User: The target is a barstar (barnase inhibitor) domain-containing protein from Comamonadaceae.

Target sequence: MSYYTRLELSWDDGDYAAGDMTPEAVLLAARPFVVASDWGVEDVLSDLRESAEGNGLDRQGYNRIVAFDLIELIATVSRAYPDVTFYARGVGEEYFDTWARHFRGGAVLWEFGPFDPD

Starting nanobody, numbered sequentially along the chain: QVQLVESGGALVQPGGSLRLSCAASGFTVSTYAMRWYRQAPGKEREWVAGMSNDGSLKSYEDSVKGRFTISRDDARNTVYLQMNSLKPEDTAVYYCNVIIDGGYWGQGTQVTVSS

Computed backbone of the complex, before any changes:
């Protein structure tokens, strides 16, 4: 059974975007977590590249990977680059599965959703 | 070194309750998401419950929602699974899990729900 999420990932574009933070750096930090989670590595990293390149809300990805796991994936990336503020927004297939997080050093600075349907 | 030690598994009658503990060492439980899995004989290991690193999100597999509660005690570096209204289909070995630089698992604790 499939379940897809659209995930947008961005970060502060100021000094960090000019030299230090790239989609490739995101993938590098994410890879050990994706491997440890026993997900389809190539598919998930391809989806994450799209998310980090600004295309994440244009297409569905992350089949059977729910908000809980996506949030921890981005927290993992954030721990690897503690001076960068990351912004993640997810939209799943269900109306209540809409969420956002702001991360710094793996800590959640701001949160919205997802909502429990029960 | 990272270690997870589960305890609290027992034989219990249907409708009963148990609290499982996962004592963690080598890392701080509030730094990473913590998860409970279970594996019944002849079945694949299945996810049961999870808690985000800051505790802001708790998530449950559909068959346990409303009956199981994940929690933690940061002072004791321990994660709990409170299991209420237990059913025979909850019979399994329960495992605690964390992902840091790789996946870490405890040895498991047996829960048996039977008349």
């Amino acid at each position: 059974m499939s379940y897809y999420t659209r995930l947008e990932l961005s970060w502060d574009d100021g000094d960090y975007a000019a030299g230090d933070m790239t989609p490739e750096a995101v993938l590098l930090a994410a890879r050990p977590f994706v491997v440890a989670s026993d997900w389809g590595v190539e598919d998930v990293l391809s989806d994450l590249r799209e998310s980090a390149e600004g295309n994440g809300l244009d297409r569905q990805g992350y089949n059977r990977i729910v908000a809980f796991d996506l949030i921890e994936l981005i927290a993992t990336v954030s721990r690897a680059y503690p001076d960068v503020t990351f912004y993640a927004r997810g939209v799943g297939e269900e109306y209540f599965d809409t969420w956002a997080r702001h991360f710094r050093g793996g800590a959640v600075l701001w949160e919205f959703g997802p909502f429990d349907p029960d | 070194q990272v270690q997870l030690v589960e305890s609290g598994g027992a034989l219990v009658q249907p409708g009963g309750s148990l609290r499982l503990s996962c004592a963690a060492s080598g890392f701080t439980v509030s730094t990473y998401a913590m998860r409970w899995y279970r594996q019944a004989p002849g079945k694949e290991r299945e996810w049961v419950a999870g808690m985000s690193n800051d505790g802001s999100l708790k998530s449950y597999e559909d068959s346990v929602k409303g009956r199981f509660t994940i929690s933690r005690d940061d002072a004791r570096n321990t994660v709990y699974l409170q299991m209420n209204s237990l059913k025979p289909e909850d019979t399994a070995v329960y495992y605690c899990n964390v992902i840091i630089d790789g996946g870490y698992w405890g040895q498991g604790t047996q829960v048996t729900v039977s008349s």

Advisor: All structures and binding effects discussed here are computed predictions, not laboratory measurements.

User: What does K58T do in the binder's CDR2, where Lys58 makes no stable contact with the target?

Advisor: Predicted binding is essentially unchanged. Thr58 makes no lasting contact either, so the position probably contributes little. The starting design remains the baseline.

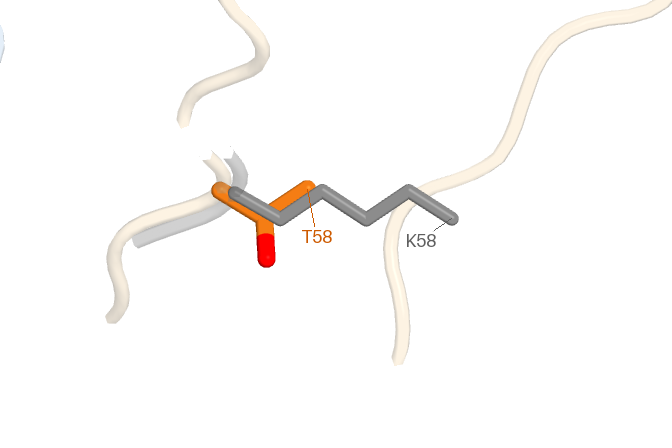
K58T, with no target residue near enough to draw; close-ups show the old side chain in gray, the new in orange and target residues in blue. Dashes in these pictures mark polar contacts in a single prediction; the text counts only contacts that most of the models share.

User: What about D54S? The binder's Asp54 rests against target Val108, close to target Glu111.

Advisor: Predicted binding is improved, and this becomes the baseline. Ser54 keeps the Val108 contact and hydrogen-bonds to Glu111. The likely benefit is that a hydroxyl donor replaces a carboxylate that repelled the target's negative charge.

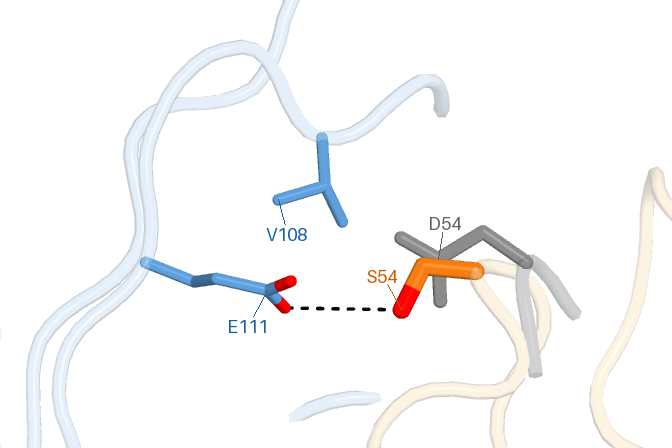
D54S with target Val108 and Glu111.

User: In CDR3, Ile99 lies against the target's helical residues Phe33, Ala36 and Ser37. How does I99D fare?

Advisor: It is predicted to be severely damaging, and no reliable bound structure emerges. Aspartate probably pays to shed its water against this largely nonpolar patch, while losing isoleucine's hydrophobic contact.

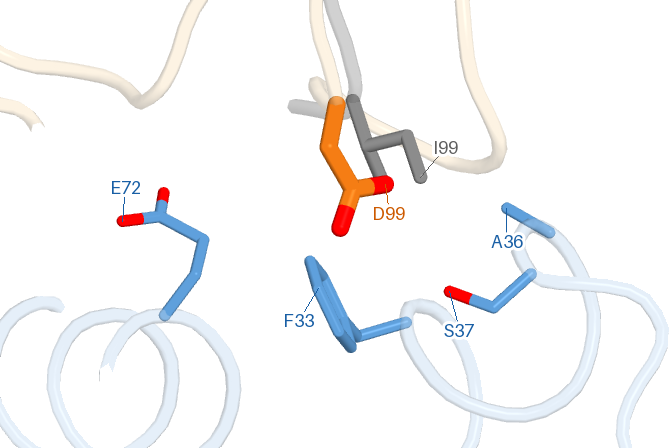
I99D overlaid on the baseline pose, with target Phe33, Ala36, Ser37 and Glu72.

User: The binder's Asn53 hydrogen-bonds to the backbone of target Gly106. What happens with N53F?

Advisor: Predicted binding is sharply reduced. Phe53 touches target Glu72, Ala75, Phe103 and Val108, and its backbone hydrogen-bonds to Glu72. However, the Gly106 bond is gone, and binder Ser54 loses Val108. The bulky ring may shift the loop, so added contacts need not mean a better fit.

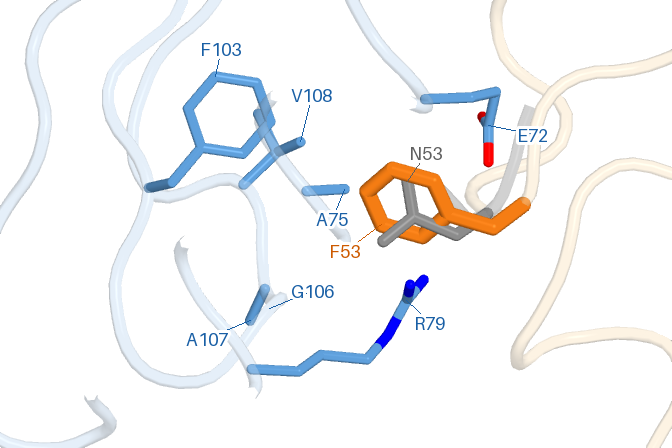
N53F with target Glu72, Ala75, Arg79, Phe103, Gly106, Ala107 and Val108.

User: Consider Y32G with G50F. Tyr32 in CDR1 leans on target Arg79, while Gly50 in CDR2 only grazes target Phe68.

Advisor: The pair is predicted to be highly damaging, leaving the binding mode uncertain. Removing the tyrosine ring may cost the Arg79 contact, and a ring at position 50 may crowd Phe68. This step cannot separate the two.

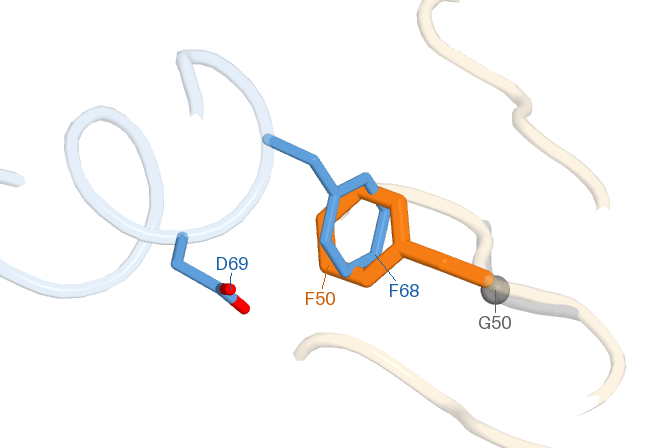
G50F superimposed on the baseline pose, with target Phe68 and Asp69.

User: And N53S with I99W? These replace the Gly106 hydrogen-bond partner and the isoleucine against target Phe33, Ala36 and Ser37.

Advisor: Together they are predicted to be tolerated, with no clear gain, so the baseline stays. Trp99 meets target Pro32, Phe33 and Ala36, which suggests this patch accepts a larger hydrophobe. Ser53 forms a backbone hydrogen bond to target Glu72, while binder Ala33 loses its own. The Gly106 bond seems dispensable here, though one substitution could be offsetting the other.

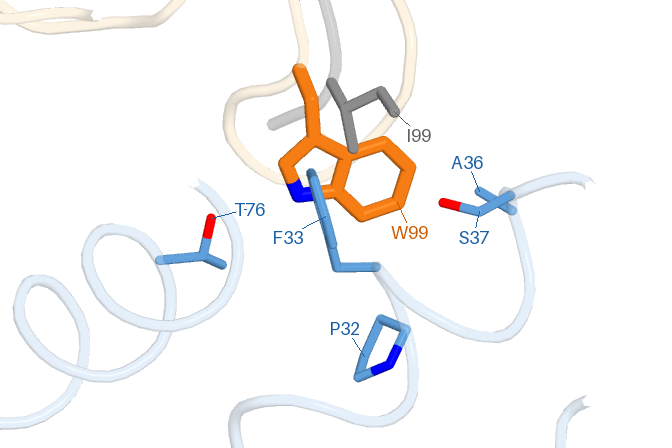
I99W with target Pro32, Phe33, Ala36, Ser37 and Thr76.

User: What comes of G50M with G103I? The binder's Gly50 brushes target Phe68, and its Gly103, in CDR3, brushes target Ala36.

Advisor: Predicted binding is greatly reduced, with no dependable placement of the nanobody. A glycine that makes little contact can still matter by leaving space or allowing a backbone bend, and either substitution could take that away.

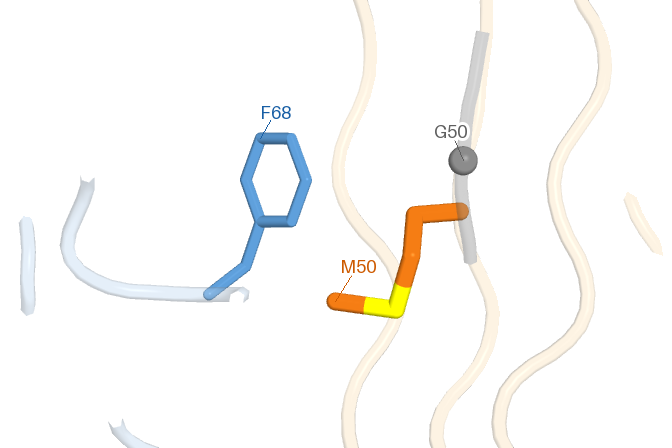
G50M with target Phe68.

User: How about Y32R with S56R? Binder Tyr32 contacts target Arg79, and binder Ser56 hydrogen-bonds to target Glu111.

Advisor: This combination is predicted to be very damaging, and the complex cannot be modelled with confidence. Arg32 would put a positive charge beside Arg79. Arg56 could in principle pair with Glu111, but may be too long for the site. Either could be responsible.

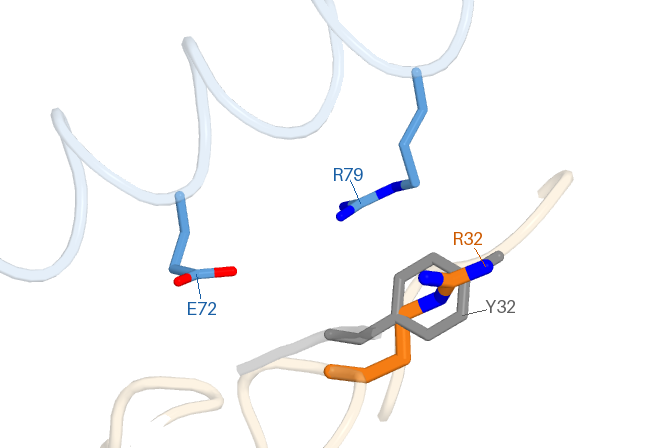
Y32R with target Glu72 and Arg79.

User: Then take Y32E with G102L, changing the tyrosine against target Arg79 and a CDR3 glycine that just reaches target Ala36.

Advisor: Predicted binding is heavily reduced, and no convincing arrangement is found. Glutamate might complement Arg79, but it lacks tyrosine's flat face and target Glu72 is nearby. Leu102 could also distort CDR3, so the cause stays open.

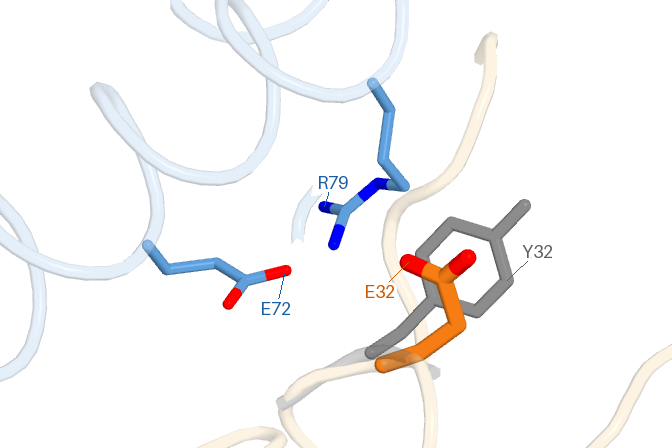
Y32E placed on the baseline pose, with target Glu72 and Arg79.

User: What of G50L with S56W? Gly50 sits at the edge of target Phe68, and Ser56 bonds to target Glu111.

Advisor: The prediction is that these are strongly damaging, with no trustworthy docked structure. Both put large side chains where small ones sit, so crowding is plausible at either site.

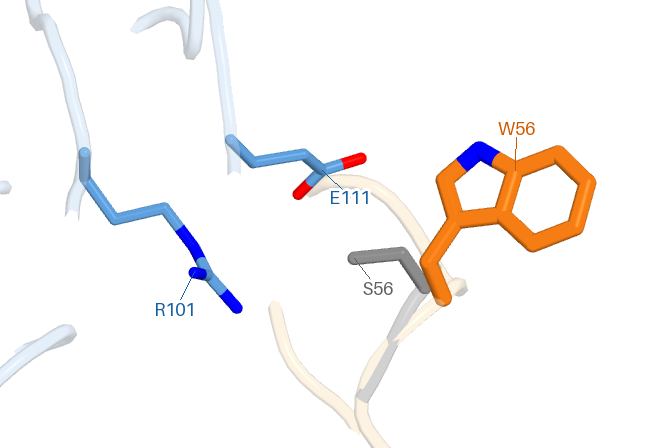
S56W overlaid on the baseline pose, with target Arg101 and Glu111.

User: What does G50A do alone, adding a methyl group to the glycine that grazes target Phe68?

Advisor: Predicted binding is greatly reduced. Ala50 and binder Ser52 now press on Phe68, but binder Arg35 and Ser59 lose their contacts with it. Even a methyl group appears to change how the ring sits. This isolates position 50 and suggests that the larger residues there could account for their pairs' losses.

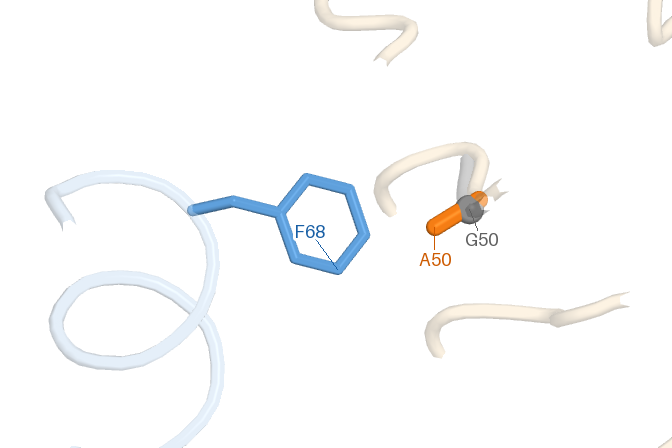
G50A with target Phe68.

User: How does N53S fare with G103Y? The binder's Asn53 bonds to target Gly106, and its Gly103 lightly touches target Ala36.

Advisor: This pairing is predicted to be severely damaging. Tyr103 lies against target Ala36 and Ser37, but binder Ile99 loses Ala36 and binder Ser59 loses target Phe68. Ser53 only skims target Glu72, Ala75 and Gly106. Since N53S is tolerated alongside I99W, the likelier cause is tyrosine displacing Ile99, though that is not isolated.

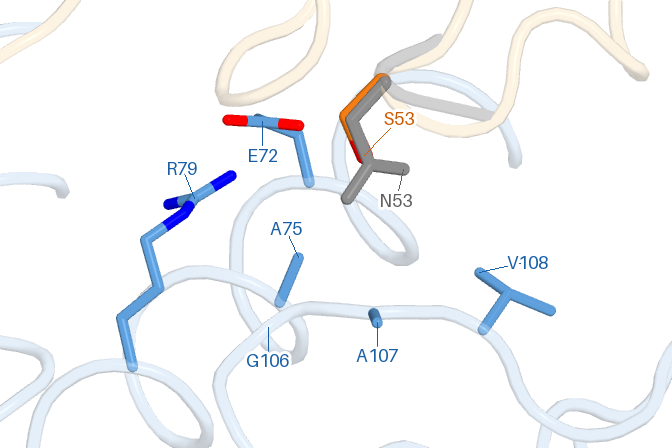
N53S with target Glu72, Ala75, Arg79, Gly106, Ala107 and Val108.

User: The binder's Ser52 has only marginal contact with target Phe68. What is the effect of S52R?

Advisor: Predicted binding is drastically reduced, and the nanobody has no well-defined position. Although target Asp69 offers an opposite charge nearby, a long, charged side chain probably cannot fit beside Phe68.

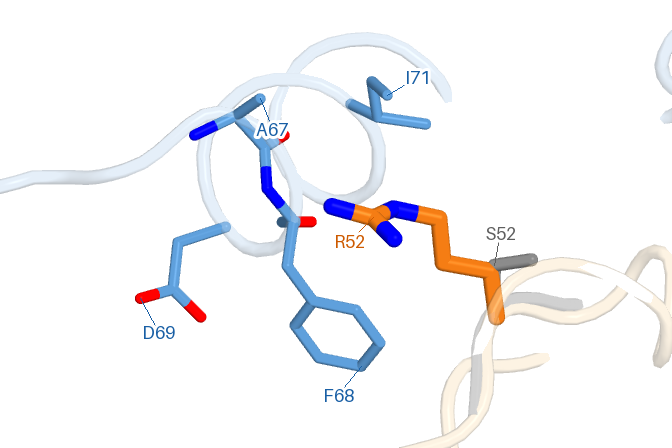
S52R superimposed on the baseline pose, with target Ala67, Phe68, Asp69 and Ile71.

User: And S56N with G103S? Binder Ser56 hydrogen-bonds to target Glu111, while binder Gly103 grazes target Ala36.

Advisor: The pair is predicted to be advantageous and joins D54S in the baseline. Asn56 keeps the hydrogen bond and also nestles against Glu111, while Ser103 still only brushes Ala36. The amide's extra reach is a plausible explanation, but neither substitution is tried alone, so the credit belongs to the pair.

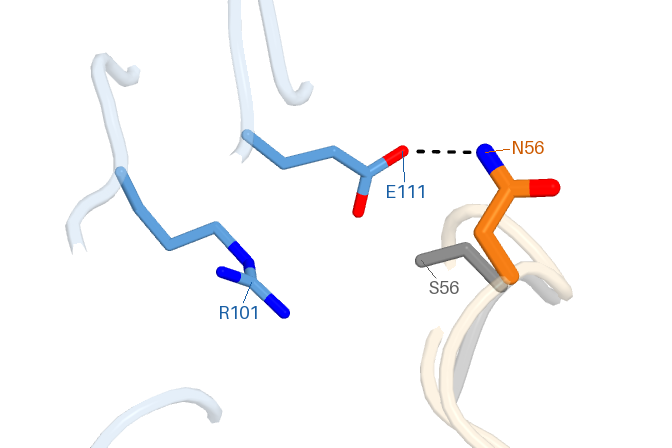
S56N with target Arg101 and Glu111.

User: The binder's Leu57 fits against target Phe68 and Pro114. What does L57I do?

Advisor: It is predicted to be highly damaging, and no credible complex results. Isoleucine is similarly hydrophobic but branches closer to the backbone, so shape probably matters here as well as chemistry.

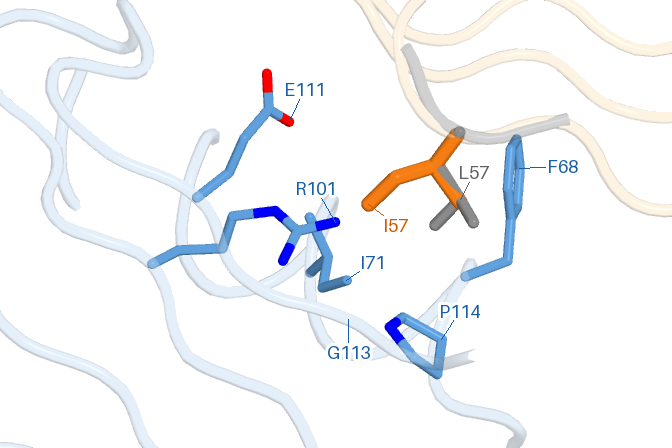
L57I placed on the baseline pose, with target Phe68, Ile71, Arg101, Glu111, Gly113 and Pro114.

User: What about M34I with G50D? Binder Met34 and Gly50 each make slight contact with target Phe68.

Advisor: Predicted binding is steeply reduced, with the orientation unresolved. Asp50 adds bulk where even alanine is costly, along with a negative charge near target Asp69. That could suffice, but the effect of M34I is unknown.

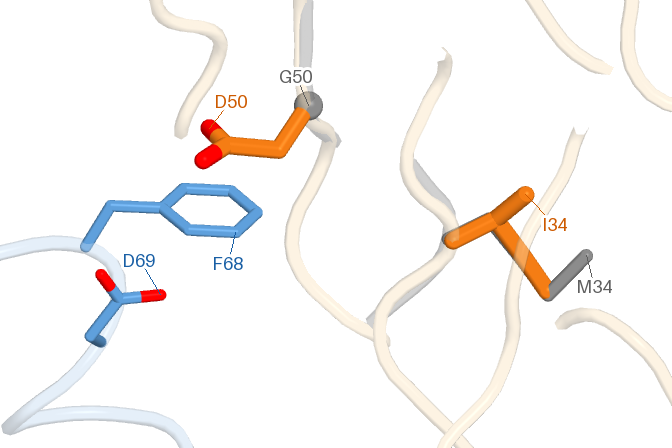
G50D and M34I overlaid on the baseline pose, with target Phe68 and Asp69.

User: Which design comes out best?

Advisor: The one carrying D54S, S56N and G103S. Its predicted binding is greatly improved over the start, and its interface is modelled with confidence.

Final sequence: QVQLVESGGALVQPGGSLRLSCAASGFTVSTYAMRWYRQAPGKEREWVAGMSNSGNLKSYEDSVKGRFTISRDDARNTVYLQMNSLKPEDTAVYYCNVIIDGSYWGQGTQVTVSS

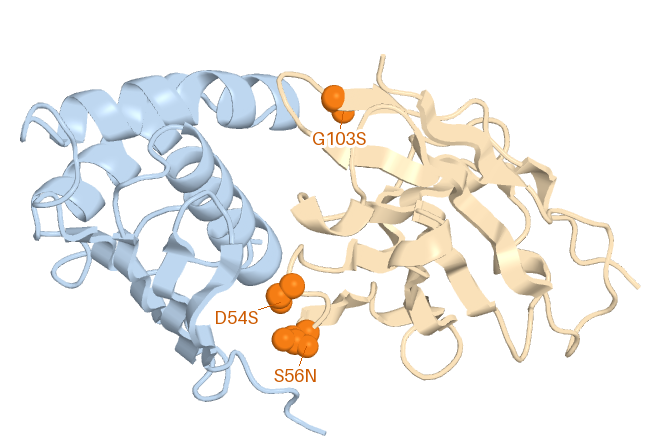
The whole final complex, with the target pale blue, the binder pale orange and side chains differing from the start as orange spheres.

User: What does this target want from a binder?

Advisor: The predictions favor a close fit around target Phe68, supplied by binder Ala33, Arg35, Leu57 and Ser59. Arg35 also forms a salt bridge with target Asp69, and the Ala33 backbone bonds to target Glu72, though neither residue is varied here. Position 50 is best left as glycine, 52 kept small and 57 kept as leucine.

Near target Glu111, they favor compact, neutral hydrogen-bond donors, such as binder Ser54 and Asn56. The target's Phe33 and Ala36 patch suits a hydrophobe at binder position 99, with isoleucine retained and tryptophan tolerated alongside N53S. Binder Asn53 bonds to target Gly106, and a small polar residue seems the best fit there. Target Arg79 is held by the binder's Thr31 backbone and Tyr32, which is safest kept, although it is only replaced in pairs.

The predictions argue against negative charge at binder positions 54 and 99, and against bulk at 50, 52 and 53. Large residues at 56, 102 and 103 also look risky, on evidence from paired substitutions only.